Engineer: The target is phosphoribosylglycinamide formyltransferase from the Terrabacteria group, possibly just one domain of it: MFIMNIRNEINSIVSKKGQTFKKVCEIISEKTNNPTFNSNNLSSKISRKTITIRDVELILKELGYRIEFVEDK

The starting design is a 92-residue minibinder: SERRMAIIITQERSGDRLVEEFIRRGDRVRVRVTFEAGGRRRTLERSAPLSDADRLAAEVVRAAREVGRDPAFRDLAPVAPLIANLLDEFFQ

The predicted pose of the binder on its target:
């Protein structure tokens, strides 16, 4: 199921980095001054298919990935 | 002319490097993942129509698992499987 795949992949990546999904969301919430960025809300976004690339970008940056968005010229 | 949009994701740790490229041209997306570790380099590449993102995700998961069987690359954590599952939300 699509929703299960996204959730499983996020959990796998977070776990491989020695973190928990809840803690990662808490750190992002504090850094961005955005209390709505919490594990419950992100899980709801995954279930409703409203999670954005910007949400994912914040998670991946906290886990040590660098992300670039490029438009060809 | 056809515009190209790309997402490039990089991870570096302990001299190892992982580069993941998602390249959209029109209605198609190509995923290229390059692993560099232990003096070795491995590249996987898959493509599909954007409308077929679930199949692309499955192919990327399988290909990344195969590369990860090499102990040199085992500790690299590609996020391509996650991103491929989300292409409909990200490029549309």
């Amino acid at each position: 199921m699509f929703i299960m795949n996204i959730r499983n992949e996020i959990n796998s990546i977070v776990s491989k980095k020695g973190q928990t999904f809840k803690k990662v969301c808490e750190i992002i919430s504090e850094k961005t001054n955005n209390p709505t960025f919490n594990s419950n809300n992100l899980s709801s976004k995954i279930s409703r298919k409203t999670i954005t690339i910007r949400d994912v970008e914040l998670i991946l940056k906290e886990l040590g990935y660098r992300i670039e968005f490029v438009e060809d010229k | 002319s056809e515009r190209r949009m790309a997402i490039i994701i990089t991870q570096e740790r302990s001299g190892d490097r992982l580069v993941e490229e998602f390249i959209r041209r029109g209605d198609r997306v190509r995923v290229r993942v390059t692993f560099e570790a232990g003096g070795r380099r491995r590249t996987l590449e898959r493509s599909a129509p954007l409308s077929d993102a679930d199949r692309l995700a499955a192919e990327v998961v399988r290909a990344a698992r195969e590369v990860g069987r090499d102990p040199a690359f085992r500790d690299l954590a590609p996020v391509a499987p996650l991103i491929a599952n989300l292409l409909d939300e990200f490029f549309q």

Where do they meet?

Analyst: The binder's first strand pairs with the target's strand from R66 to V70, and the backbone bonds continue to D72. The binder's second helix lies against a largely hydrophobic target surface that includes I6, I10, I13, I53, V56 and L60. Every structure and binding outcome here is computed, not measured.

Engineer: What does the first round show, with R to Y at position 74 in the binder's second helix?

Analyst: Predicted binding is weaker, so the starting design remains the reference. R74 makes a backbone hydrogen bond with the target's K16, whereas tyrosine only brushes the target's Y65. Some contacts form elsewhere, but binder A77, V79 and L82 each lose some packing, which suggests a less snug helix.

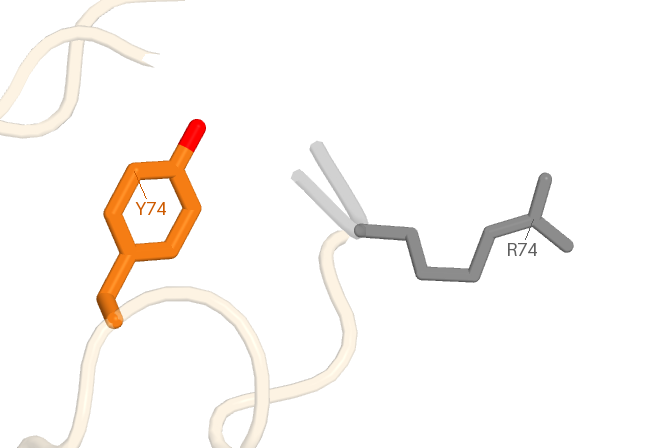
R to Y at position 74, with the old binder overlaid on the new pose and no target residue near enough to draw; close-ups show old side chains gray, new ones orange and target residues blue. The close-ups each come from a single predicted structure, whose polar contacts are dashed; some don't hold up in repeat predictions, and the text doesn't count them.

Engineer: And E to K at position 12, in the loop after the first strand?

Analyst: The modelled interface improves, and this becomes the reference. Neither side chain holds a steady contact with the target, so contacts don't explain the gain. Reversing the charge might alter longer-range electrostatics or the loop's preferred shape.

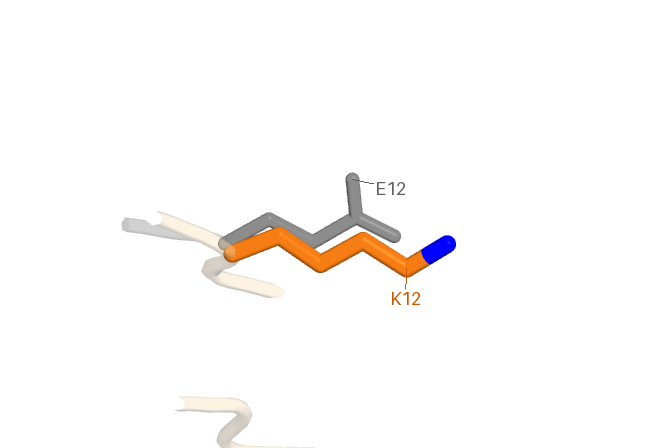
E to K at position 12, with no target residue close enough to draw.

Engineer: How does I to M at position 9, in the first strand, compare?

Analyst: The design is far less likely to bind, by the model, and the edit is dropped. I9 rests against the target's Y65 and I67; with methionine, no reliable pose emerges. Both are hydrophobic, but isoleucine's branched shape suits a strand and may fit this spot better than a longer, flexible chain.

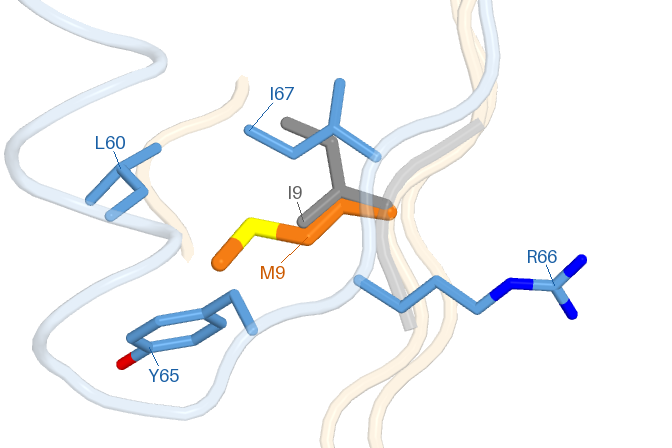
I to M at position 9, overlaid on the earlier design's pose, with target L60, Y65, R66 and I67.

Engineer: What about L to Q at position 82, in the second helix?

Analyst: Predicted affinity decreases sharply, so leucine stays. It nestles among the target's I6, E9, I10 and I13, while the glutamine variant cannot be placed with confidence. A polar amide probably finds too few hydrogen-bond partners on this oily surface to make up for shedding water.

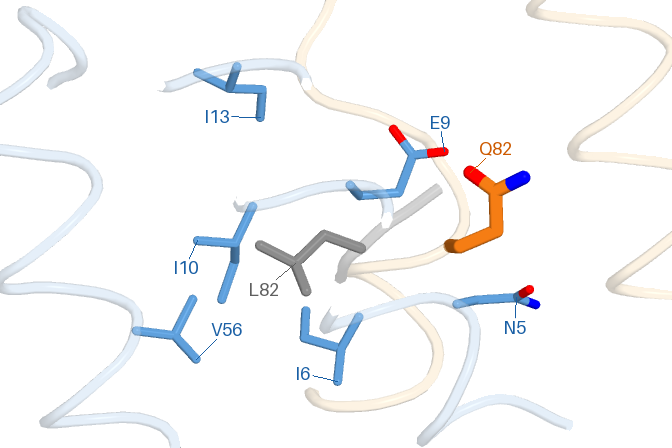
L to Q at position 82, with target N5, I6, E9, I10, I13 and V56.

Engineer: What happens with I to V at position 8, in the first strand?

Analyst: Predicted binding is about the same, and the reference stands. Both residues hydrogen-bond to the target's E68, backbone to backbone, an interaction that shortening the side chain leaves intact.

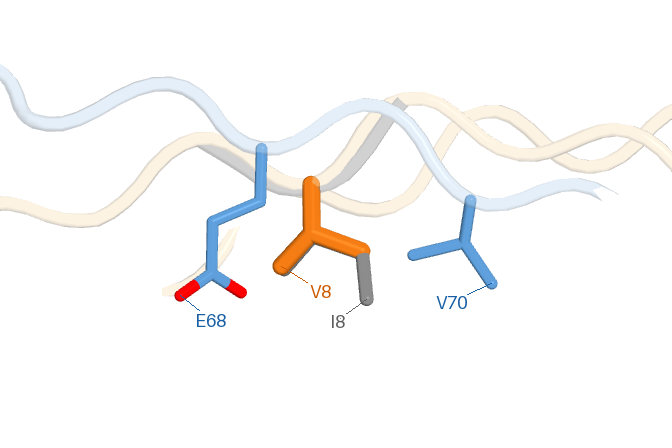
I to V at position 8, with target E68 and V70.

Engineer: And R to H at position 4, near the start of that strand?

Analyst: The modelled interface is essentially unchanged, so the edit isn't adopted. Histidine keeps arginine's backbone bond and packing with the target's D72. A full positive charge seems unnecessary here, despite the acidic neighbor.

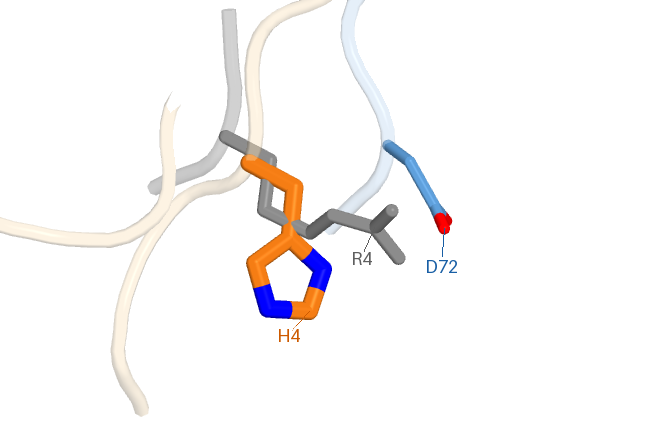
R to H at position 4, with target D72.

Engineer: The next round has A to K at position 77, in the second helix. What follows?

Analyst: Predicted affinity holds level, and alanine stays. A77 touches the target's K16 and makes a backbone hydrogen bond with Y65. Lysine keeps both, reaches the target's S12 and I13, and hydrogen-bonds to S12. The cost of ordering a flexible, positive side chain beside K16 may offset those additions.

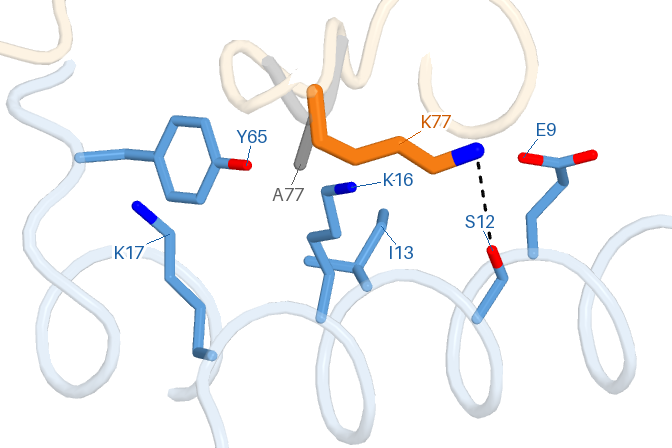
A to K at position 77, with target E9, S12, I13, K16, K17 and Y65.

Engineer: What does I to Y at position 8 do?

Analyst: The design is about as likely to bind, by the model, and the reference is retained. Tyrosine preserves the backbone bond to the target's E68 and leans on V70. Binder K12 gains contacts with target G64 and Y65, while binder Q11 and A77 lose some of theirs. Given the valine result too, position 8 seems to tolerate quite different sizes.

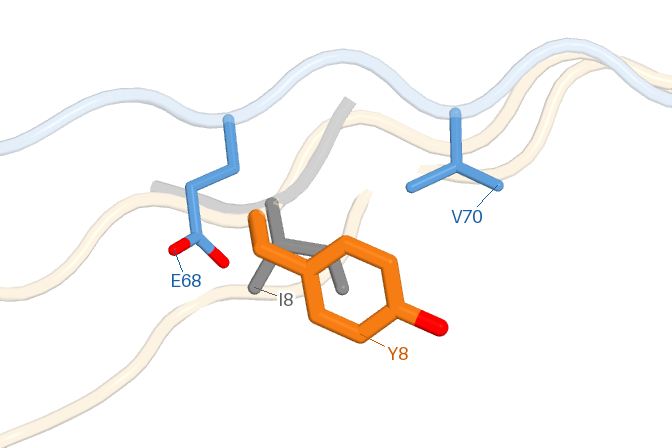
I to Y at position 8, with target E68 and V70.

Engineer: How about T to I at position 10, further along the strand?

Analyst: It is predicted to destabilize the complex and is set aside. T10 pairs with the backbone of the target's R66, but isoleucine instead lies against Y65 and I67, the partners of binder I9 in the reference. The strand slips by one residue: binder M5 replaces R4 in bonding to target D72, and binder I7 replaces A6 at V70. The new hydrophobic residue may compete for I9's place, encouraging a poorer alignment.

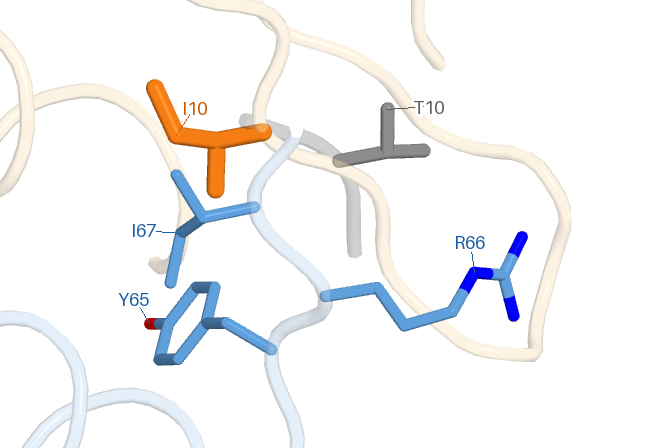
T to I at position 10, with target Y65, R66 and I67.

Engineer: And L to I at position 76, in the second helix?

Analyst: There is no appreciable change in predicted binding, so leucine remains. Either residue merely grazes the target's K16, which may be why branching matters little. A new hydrogen bond from binder Q11 to the backbone of target L63 brings no evident benefit.

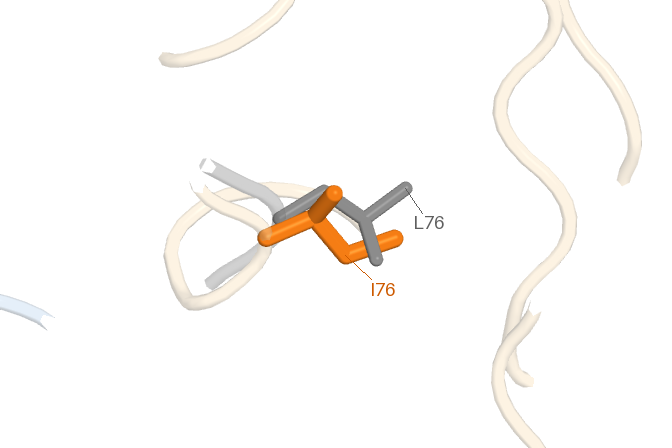
L to I at position 76, with no target residue close enough to draw.

Engineer: What comes of E to P at position 20, in the second strand?

Analyst: The modelled interface is neither better nor worse, and the edit isn't kept. E20 scarcely reaches the target's Y65, and proline makes no lasting contact. Binder I8, T10 and K12 gain contacts as Q11 and A77 lose some. Proline often disrupts strands, since it lacks a backbone amide hydrogen, but it appears tolerated here.

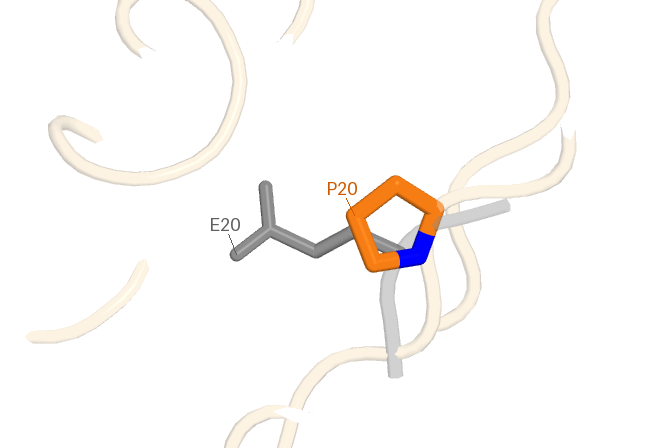
E to P at position 20, with the old binder overlaid on the new pose and no target residue near enough to draw.

Engineer: What about L to N at position 82?

Analyst: Predicted binding is much weaker, and the reference is unchanged. In place of leucine's fit among the target's I6, E9, I10 and I13, there is no dependable pose. Asparagine is near leucine in size and shorter than glutamine, so polarity is the likely problem the two amides share.

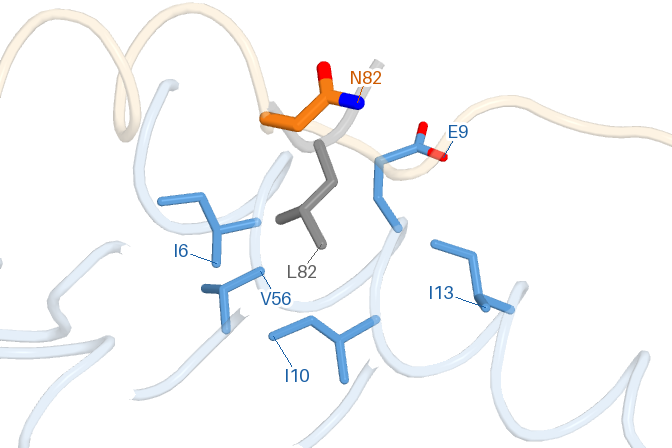
L to N at position 82, overlaid on the earlier design's pose, with target I6, E9, I10, I13 and V56.

Engineer: How does A to F at position 77 fare?

Analyst: Predicted affinity barely moves, so alanine is kept again. Phenylalanine retains the contacts with target K16 and Y65 and adds I13. Binder N85, L86 and E89 also gain contacts, while Q11 loses its hydrogen bond to target K17. As with lysine, there seems to be room for bulk but no reward for it.

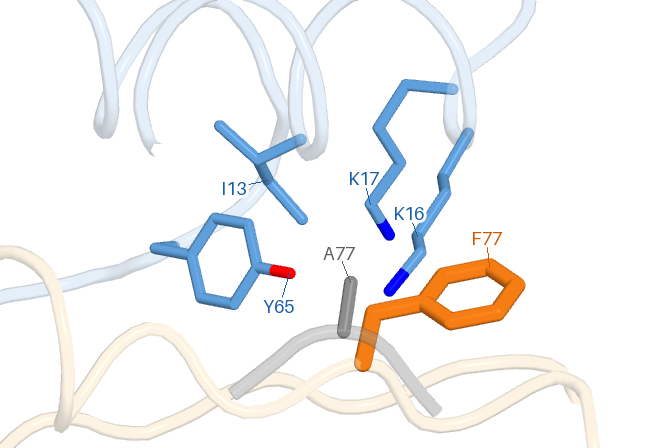
A to F at position 77, with target I13, K16, K17 and Y65.

Engineer: And Q to E at position 11, at the end of the first strand?

Analyst: The modelled interface deteriorates, and glutamine stays. Q11 hydrogen-bonds to the target's K17 and lies against Y65. Glutamate instead takes up a salt bridge and a backbone bond with the target's R66, and the strand again slips, with binder I7 replacing A6 opposite target V70. Attraction to R66 may pull the strand out of its better register.

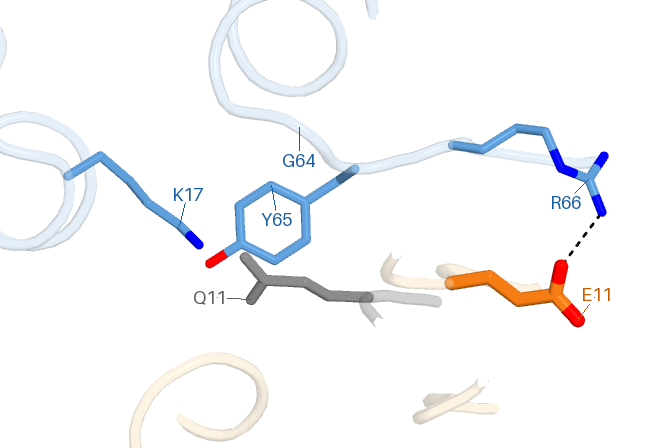
Q to E at position 11, with target K17, G64, Y65 and R66.

Engineer: What is the effect of I to R at position 83, in the second helix?

Analyst: It is predicted to destabilize the complex severely and isn't carried forward. I83 only lightly touches the target's V56 and L60, yet the arginine variant has no trustworthy pose. A long, charged side chain may be hard to house beside those hydrophobic residues, or may disturb the binder's own packing.

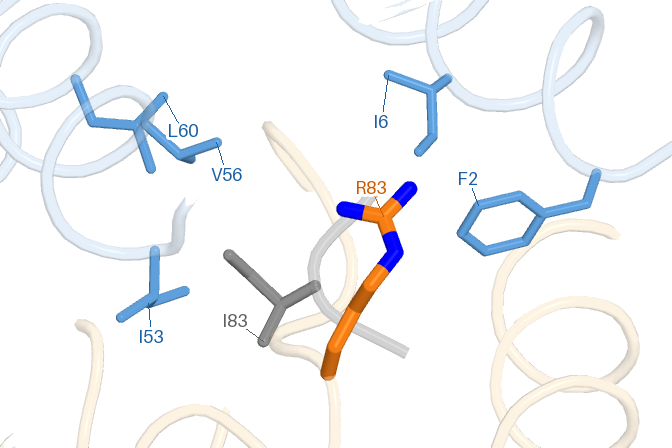
I to R at position 83, overlaid on the earlier design's pose, with target F2, I6, I53, V56 and L60.

Engineer: And V to I at position 79, in the same helix?

Analyst: Predicted affinity increases, making this the new reference. Isoleucine meets the same target residues as valine, I13, L60 and Y65, and its extra carbon plausibly fills the space between them better. Binder T10 and K12 gain contacts while A77 loses some, but similar shifts occur in rounds with unchanged outcomes, so they are a less convincing explanation.

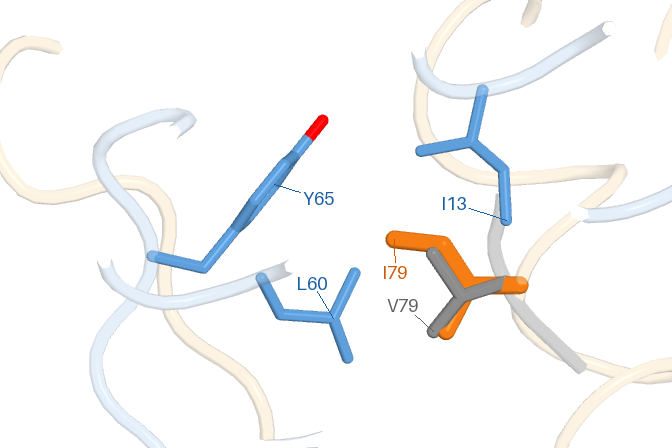
V to I at position 79, with target I13, L60 and Y65.

Engineer: Which design is best overall?

Analyst: The one combining E to K at position 12 with V to I at position 79. It is far more likely to bind than the starting design, by the model, and its predicted interface is confident. Its sequence is: SERRMAIIITQKRSGDRLVEEFIRRGDRVRVRVTFEAGGRRRTLERSAPLSDADRLAAEVVRAAREVGRDPAFRDLAPIAPLIANLLDEFFQ

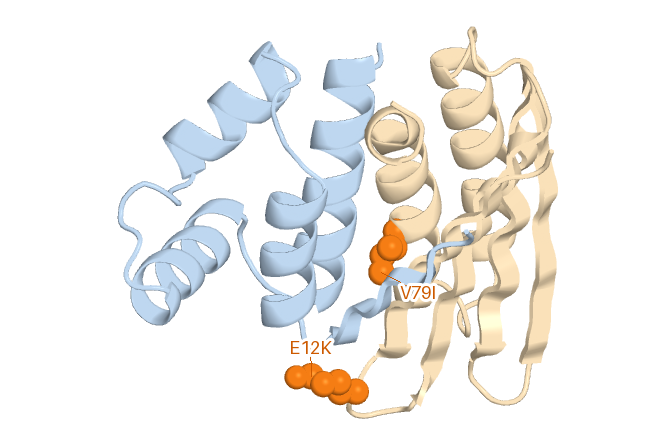
The whole final complex, with the target pale blue, the binder pale orange and side chains that differ from the start as orange spheres.

Engineer: So what does this target want from a binder?

Analyst: The predictions favor a strand held in register beside a hydrophobic helix face. Binder positions 4, 6, 8 and 10 pair with the backbone of target D72, V70, E68 and R66. Isoleucine suits position 9, against target Y65 and I67, with threonine at 10, glutamine at 11 and lysine at 12.

On the helix, they favor isoleucine at 79 against target I13, L60 and Y65, leucine at 82 against I10, I13 and V56, and isoleucine at 83. Binder L86 and F90 extend that face over target I53, though neither is varied here. Positions 4, 8, 20, 76 and 77 accept the substitutions tried without predicted gain.

The predictions argue against polar amides at 82, arginine at 83, methionine at 9 and tyrosine in place of R74. They also disfavor isoleucine at 10 and glutamate at 11, whose attractive new contacts come with a strand out of register.